The starting design was a 119-residue nanobody that sat against a GNAT family N-acetyltransferase from Bacillus, mainly through its CDR3 loop. All structures and effects described here came from computation, not from experiment.

Target sequence: MFSYDVTNELTLASLQLDDADTLLELIQENQAHLGEWLPWVHHCKSIEDVKTFIQSTQTIYNEQKGLEAGIKLNDQLIGVFRLTFNQKIGNIGYWIRQDVQGRGIVTTIVKYMTETFSSKVDDFLSRRSCSK

Starting nanobody: QVQLVESGGGLVQAGGSLRLSCGASGTIGKIKDMGWYRQASGKQRELVASISSGGSTEYADSVKGRFTISRDNAKNTVYLQMNSLKPEDTAVYYCKAEILQGGYNNIYWGQGTQVTVSS

This is the structural model for those sequences.
Amino acid sequence: MFSYDVTNELTLASLQLDDADTLLELIQENQAHLGEWLPWVHHCKSIEDVKTFIQSTQTIYNEQKGLEAGIKLNDQLIGVFRLTFNQKIGNIGYWIRQDVQGRGIVTTIVKYMTETFSSKVDDFLSRRSCSK
Amino acid sequence: QVQLVESGGGLVQAGGSLRLSCGASGTIGKIKDMGWYRQASGKQRELVASISSGGSTEYADSVKGRFTISRDNAKNTVYLQMNSLKPEDTAVYYCKAEILQGGYNNIYWGQGTQVTVSS
Repeated sequence: MFSYDVTNELTLASLQLDDADTLLELIQENQAHLGEWLPWVHHCKSIEDVKTFIQSTQTIYNEQKGLEAGIKLNDQLIGVFRLTFNQKIGNIGYWIRQDVQGRGIVTTIVKYMTETFSSKVDDFLSRRSCSK
Repeated sequence: QVQLVESGGGLVQAGGSLRLSCGASGTIGKIKDMGWYRQASGKQRELVASISSGGSTEYADSVKGRFTISRDNAKNTVYLQMNSLKPEDTAVYYCKAEILQGGYNNIYWGQGTQVTVSS
């Protein structure tokens, strides 16, 4: 669907249904540190719940409201990055597995996406509108 | 819906001081990091100072010794005391907050406040 090479090792890529098993494992492995903030995480226990989430990320992108993508480090899914637009304001959310935190990964992604989308908002919308 | 509101910007002579404030409203989530960034005309936004929930600070080299970041966790407010201001400090100053809410580390930005330092 889409992919952004942030660095040689770090990629933001659209989530596919084939990612569902891996994503479920990541959510479950990180449930302890996320569970205080995610009442619905305790209800997201099935592969079908994760597939529903993956489909919702495609809706956000298709409706030109932003993107919600997998973070891949050396081709391994380590978390999720979200950029959504509400009017002119971009809202960023993310989570990554706990053992890769503190390595500057999120800072690198945010810098890349801020540079890419703040200067190319029209380009992002034109790509979706002009998929010729 | 979280809002960050900056105040305290303005016009000041070189060598002067300003104190910026940024209050976060509309959140029940846990505020982890807060900080200040600036963007001069035609340049990229750059970190000025940040402060964690535990009080750890980081400063850009260009402001060390002149600027002090602090936060009041009870008021969800971050401050930037800017002393010995130079014309090179002229920029729009943006508040940033990282808030753990809804299963995400959410990054919010304020609308910015102009700081202008005249010689």

Residues are numbered sequentially along each chain, not by an antibody scheme. In CDR3, Asn105 and Ile107 formed backbone hydrogen bonds with Tyr94 and Ile92 of a target strand. The binder's Tyr104 lay against the target's Val80, Arg82, Gly93, Tyr94 and Trp95 and hydrogen-bonded to its Glu68. Further hydrogen bonds ran from the binder's Glu98 and Asn106 to the target's Tyr94 and Arg82, while its Lys30 and Leu100 rested on Trp37 in a target helix. This was the initial working design.

## Design 1: L100E, G103A

The predicted effect of L100E with G103A was a large reduction in binding. Leu100 had covered the target's Trp37, and Gly103 had grazed the target's Trp37, Leu38 and Trp95. The variant could not be placed reliably, so its contacts were unknown, but a carboxylate may have been a poor partner for the tryptophan ring.

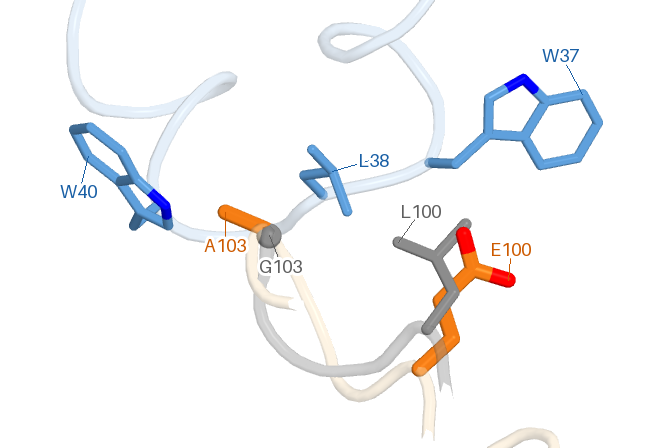
G103A and L100E near the target's Trp37, Leu38 and Trp40, with old side chains gray, new ones orange and target residues blue. Only one of the repeated predictions is pictured each time, with dashes for its possible hydrogen bonds; only those that persist from model to model count as bonds in the text.

## Design 2: K30R, E98V

K30R with E98V seemed to leave predicted affinity about where it was, and neither was kept. Arg30 lost steady contact with the target's Trp37, and Val98 only brushed the target's Tyr94. The hydrogen bond from Glu98 therefore appeared dispensable.

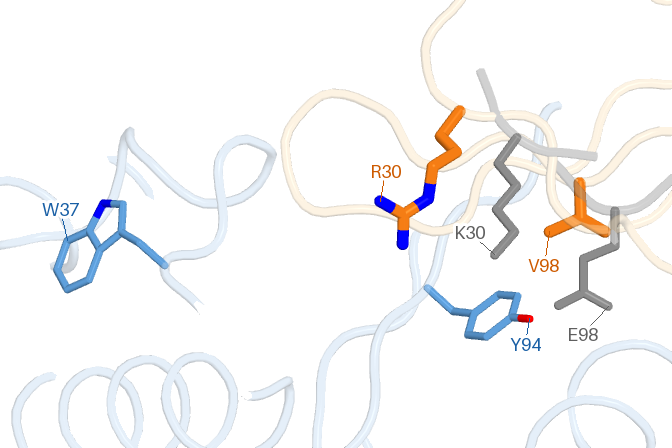
E98V and K30R beside the target's Trp37 and Tyr94.

## Design 3: G29V, G102V, Y104H

For modelled binding, G29V, G102V and Y104H together were highly detrimental. The binder's two glycines had made little or no contact, whereas Tyr104 had reached the target's Glu68. No dependable pose emerged. Histidine may have been too short, or the valines may have restricted the loops.

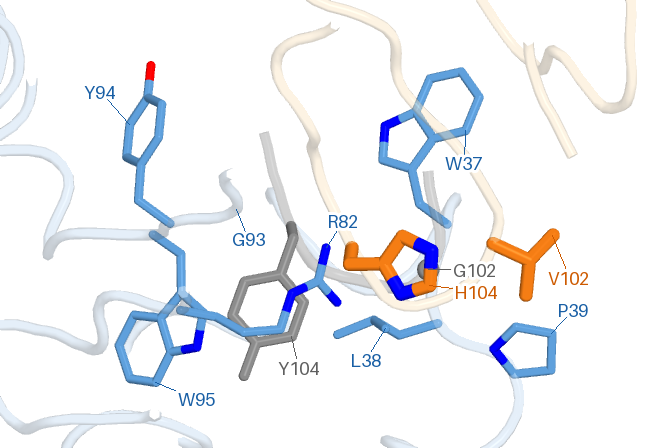
Y104H and G102V, laid onto the earlier pose, near the target's Trp37, Arg82, Tyr94 and Trp95.

## Design 4: K30R, Y104W, N105S

With K30R, Y104W and N105S, the complex was expected to be less stable. Its arrangement was uncertain. Tryptophan kept an aromatic ring at binder position 104, but it was bulkier and lacked the hydroxyl suited to the target's Glu68, which may have contributed.

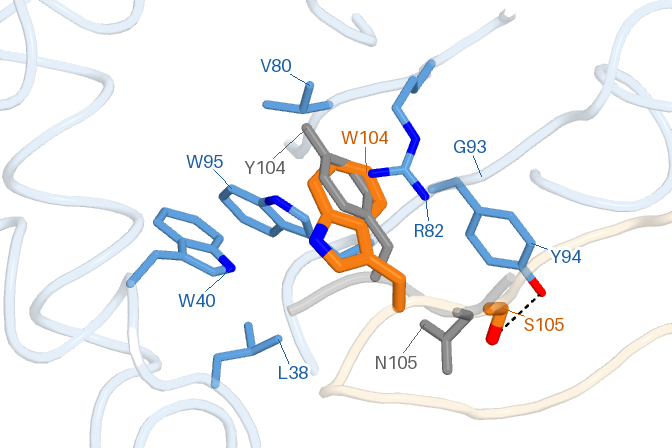
Y104W and N105S among the target's Val80, Arg82, Tyr94 and Trp95.

## Design 5: G103F, N105M

The variant carrying G103F and N105M was predicted to bind worse. Gly103 had only skimmed the target, while Asn105 had hydrogen-bonded to the backbone of the target's Tyr94. A rigid phenyl ring may have been hard to accommodate, but without a trustworthy pose the contacts could not explain the loss.

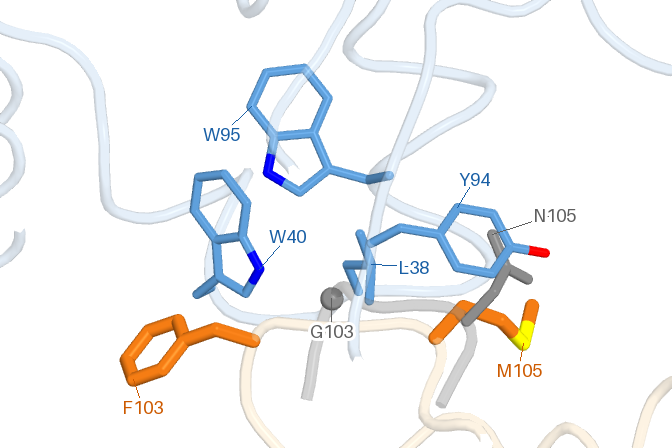
N105M and G103F near the target's Leu38, Trp40, Tyr94 and Trp95.

## Design 6: K30F, N105F, N106Q

Judged against the working design, K30F, N105F and N106Q sharply reduced computed binding. The original residues had touched the target's Trp37, Tyr94 and Arg82, respectively. With all three changed and no clear placement afterwards, the cause could not be assigned.

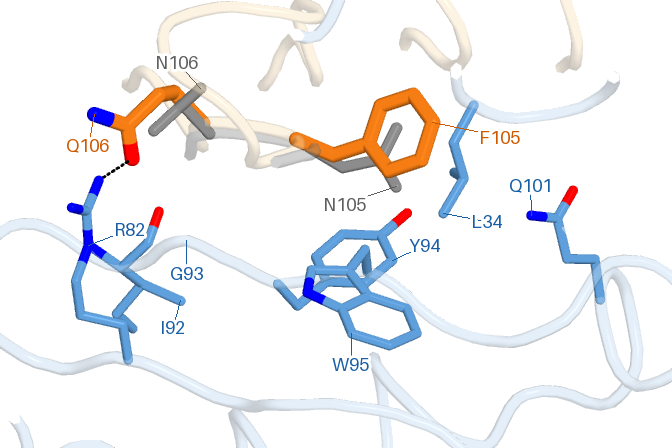
N105F and N106Q beside the target's Arg82, Ile92, Tyr94 and Trp95.

## Design 7: N106Q, Y108Q

N106Q with Y108Q appeared to leave predicted affinity far lower. Asn106 had hydrogen-bonded to the target's Arg82, and Tyr108 had lightly touched the target's Asn91. The new contacts were unresolved. Glutamine retained the amide at binder position 106, so its extra length may have mattered, as may the loss of the Tyr108 ring.

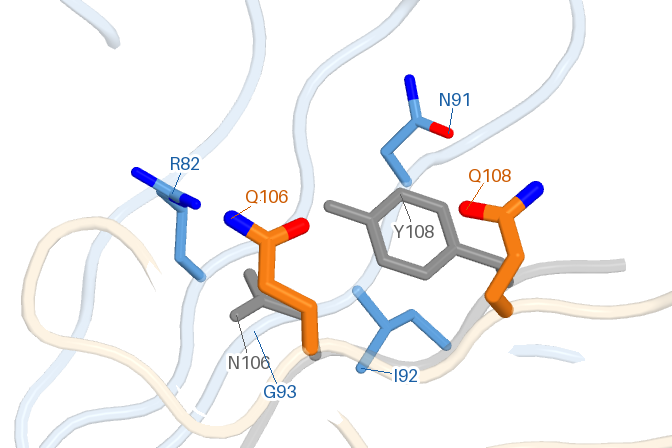
N106Q and Y108Q near the target's Arg82, Asn91 and Ile92.

## Design 8: Y104D, N105D

Y104D with N105D was strongly detrimental to predicted binding. The broad contact of Tyr104 with the target's strands gave way to an undefined interface. Aspartate offered no ring for packing, and adjacent negative charges could have been repelled by the target's Glu68.

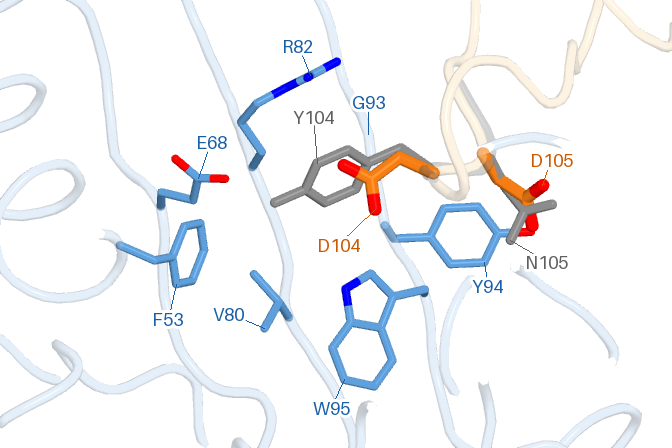
Y104D and N105D, laid onto the earlier pose, near the target's Glu68, Arg82 and Tyr94.

## Design 9: E98M, L100R, Y104I

Once the binder acquired E98M, L100R and Y104I, the modelled complex was much less stable. No reliable pose remained. Isoleucine was hydrophobic but could supply neither the flat ring nor the hydroxyl of Tyr104, and arginine put a charge where Leu100 had met the target's Trp37. Either could have been costly.

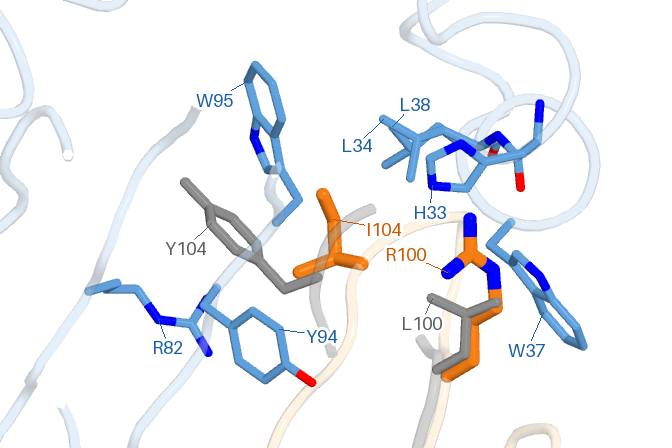
Y104I and L100R, laid onto the earlier pose, near the target's Trp37, Arg82 and Tyr94.

## Design 10: Y104D, N105R

The Y104D and N105R variant was computed to bind far worse. It too lacked a settled position on the target. Reversing the charge at binder position 105 relative to design 8 brought no rescue, which pointed toward the shared loss of Tyr104 without proving it.

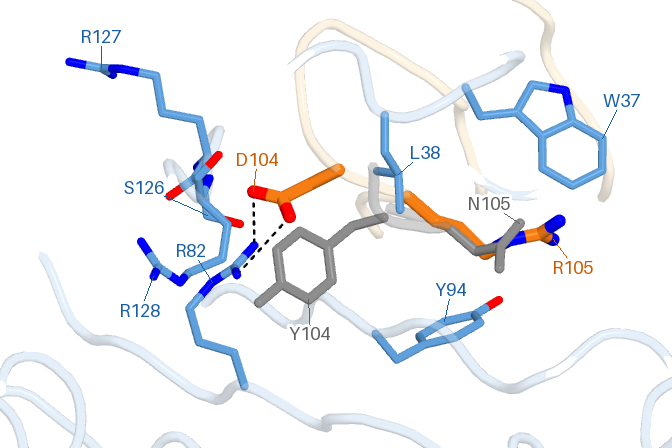
Y104D and N105R with the target's Trp37, Arg82, Tyr94 and Arg127.

## Design 11: G103A, N106H, Y108F

The computed effect of G103A, N106H and Y108F was a steep fall in binding. Of the replaced residues, only Asn106 had made more than a glancing contact, with the target's Arg82. Histidine may not have reproduced that hydrogen bond, although the structure was too uncertain to tell.

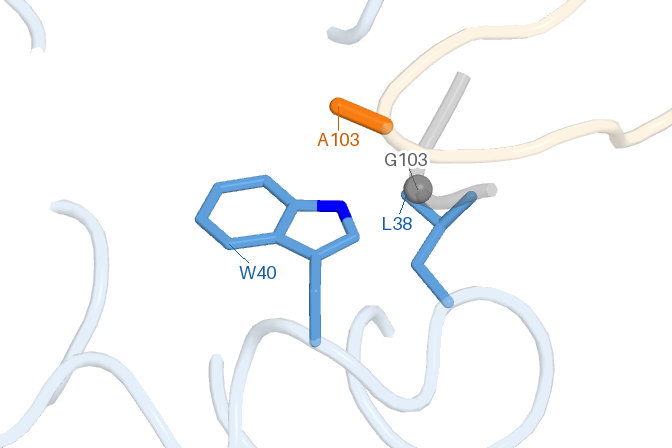
G103A beside the target's Leu38 and Trp40.

## Design 12: K30R, S52T, T57I

K30R, S52T and T57I seemed to leave modelled affinity essentially unchanged and were not carried forward. Arg30 only grazed the target's Glu36 and Trp37, where lysine had rested on the ring. The binder's CDR2 positions 52 and 57 made no lasting contact before or after, which probably explained their tolerance.

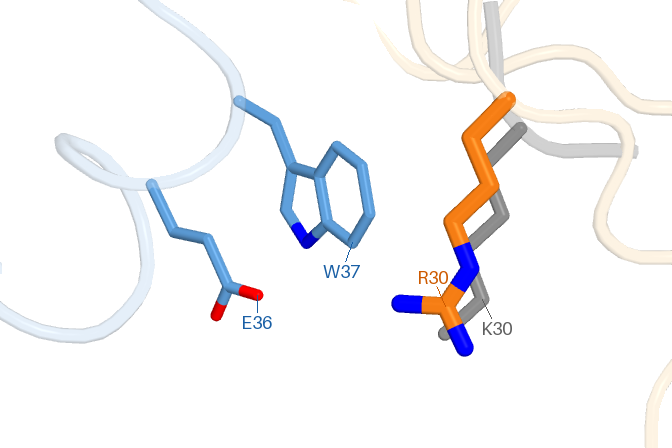
K30R beside the target's Glu36 and Trp37.

## Design 13: N106T, Y108E

For predicted binding, N106T with Y108E was severely detrimental. The former contacts with the target's Arg82 and Asn91 could no longer be traced with confidence. As in design 7, the result suggested that the binder needed Asn106, Tyr108 or both.

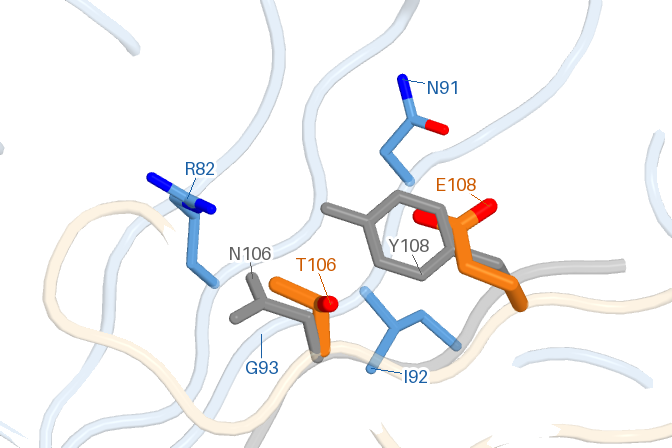
N106T and Y108E near the target's Arg82, Asn91 and Ile92.

## Design 14: L100P, G103M

With L100P and G103M, the complex was predicted to be much more stable, and this became the working design. Pro100 kept leucine's contact with the target's Trp37. Where glycine had hardly touched, Met103 nestled against the target's Trp40 and Phe53, and its backbone hydrogen-bonded to that Trp40. The pose shifted, and the binder's Lys32 also came to rest on the target's Trp37.

Flexible, nonpolar methionine plausibly suited this aromatic patch, while proline may have steadied the loop. Because the mutations arrived together, neither could take sole credit.

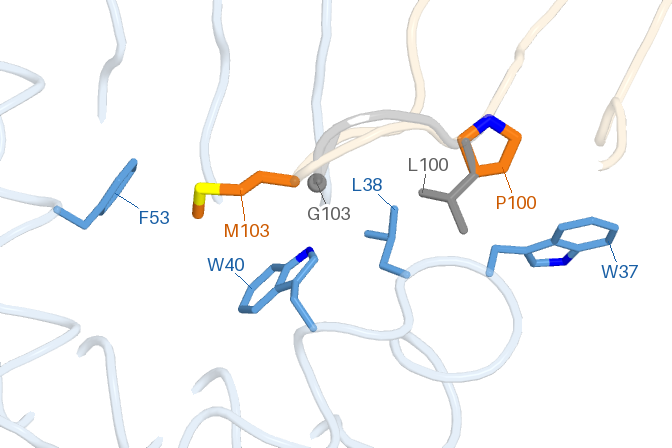
G103M and L100P, with the old binder laid onto the new pose, near the target's Trp37, Trp40 and Phe53.

## Design 15: K32I, Y104N, I107F

The variant with K32I, Y104N and I107F was expected to bind far worse than the new working design. Lys32 had touched the target's Trp37, while Tyr104 and Ile107 had lain along the target's strands. No credible pose was found. Asparagine was probably too small to replace tyrosine, and phenylalanine may have crowded the backbone pairing.

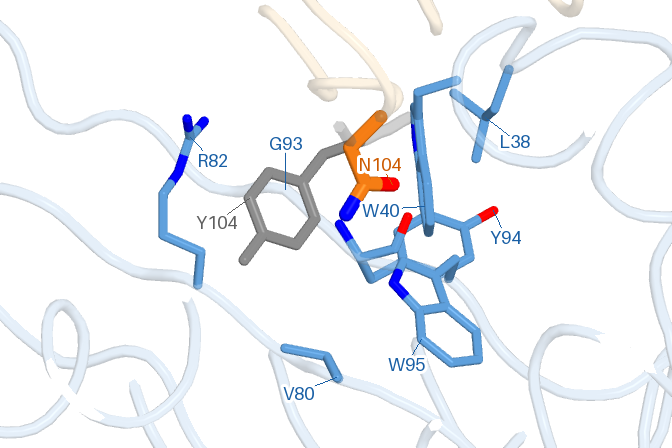
Y104N, laid onto the earlier pose, among the target's Val80, Arg82, Tyr94 and Trp95.

## Design 16: K30R, S53Y, N105L

Against the working design, K30R, S53Y and N105L improved predicted binding, and all three were carried forward. Arg30 retained contact with the target's Trp37 and added a hydrogen bond to the backbone of the target's Glu36. Tyr53 leaned on that same tryptophan, which serine had scarcely reached.

Leu105 gave up asparagine's side-chain hydrogen bond but preserved the backbone pairing and packing with the target's Tyr94. Elsewhere, the binder's Ile107 stopped packing against the target's Ile92. Fuller coverage of the target's Trp37 may have outweighed these losses, though no mutation was tested alone.

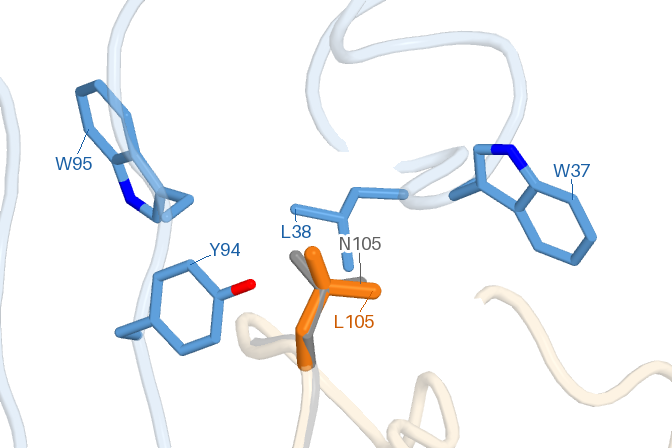
N105L near the target's Trp37, Leu38, Tyr94 and Trp95.

## Design 17: E98N, G102T, Y104K

E98N, G102T and Y104K appeared to leave computed affinity far lower and were discarded. Glu98 had hydrogen-bonded to the target's Tyr94, and Gly102 had brushed the target's Leu38 and Trp40. The new arrangement was unclear. Lysine could in principle have paired with the target's Glu68, but probably could not replace the packing of the Tyr104 ring.

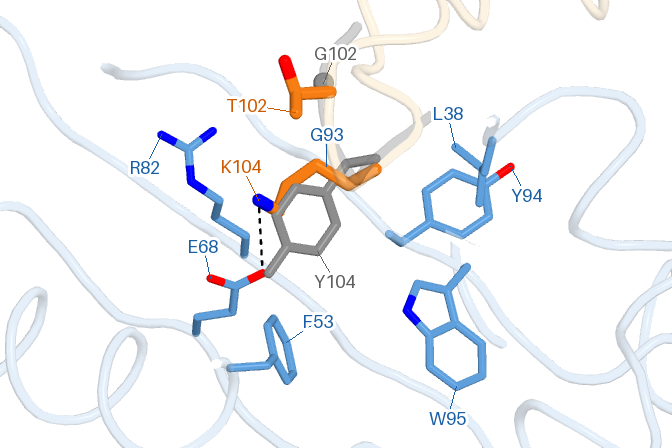
Y104K and G102T near the target's Leu38, Glu68, Arg82 and Tyr94.

## The resulting nanobody

Design 16 was the best overall, carrying K30R, S53Y, L100P, G103M and N105L. It was predicted to bind far better than the start. Its confidently modelled interface also included a hydrogen bond from framework Gln44 to the target's Lys111.

Final sequence: QVQLVESGGGLVQAGGSLRLSCGASGTIGRIKDMGWYRQASGKQRELVASISYGGSTEYADSVKGRFTISRDNAKNTVYLQMNSLKPEDTAVYYCKAEIPQGMYLNIYWGQGTQVTVSS

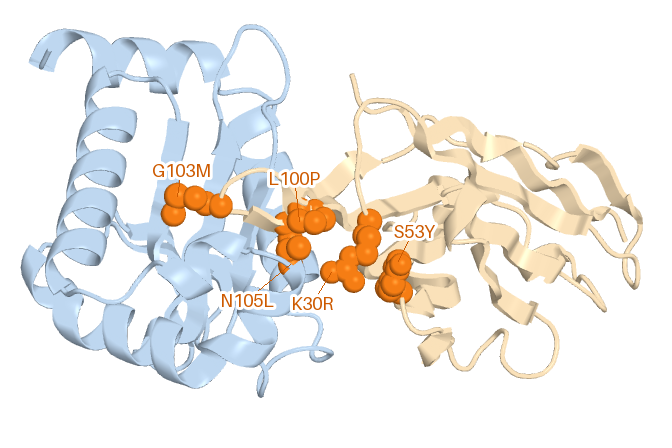
The whole final complex, with the target pale blue, the binder pale orange and side chains that differ from the start as orange spheres.

The predictions favored a binder whose CDR3 backbone, at positions 105 and 107, paired with the target's Tyr94 and Ile92. Leucine or asparagine served at 105, with isoleucine at 107. They also favored tyrosine at binder position 104, to cover the strands and reach the target's Glu68, and asparagine at 106, to meet the target's Arg82. Around that core, they preferred Met103 against the target's Trp40 and Phe53, and the binder's Arg30, Lys32, Tyr53 and Pro100 gathered around the target's Trp37.

The changes to avoid were replacing the binder's Tyr104 or Asn106 and adding acidic residues to CDR3. Every such design lost predicted binding, although each carried more than one mutation.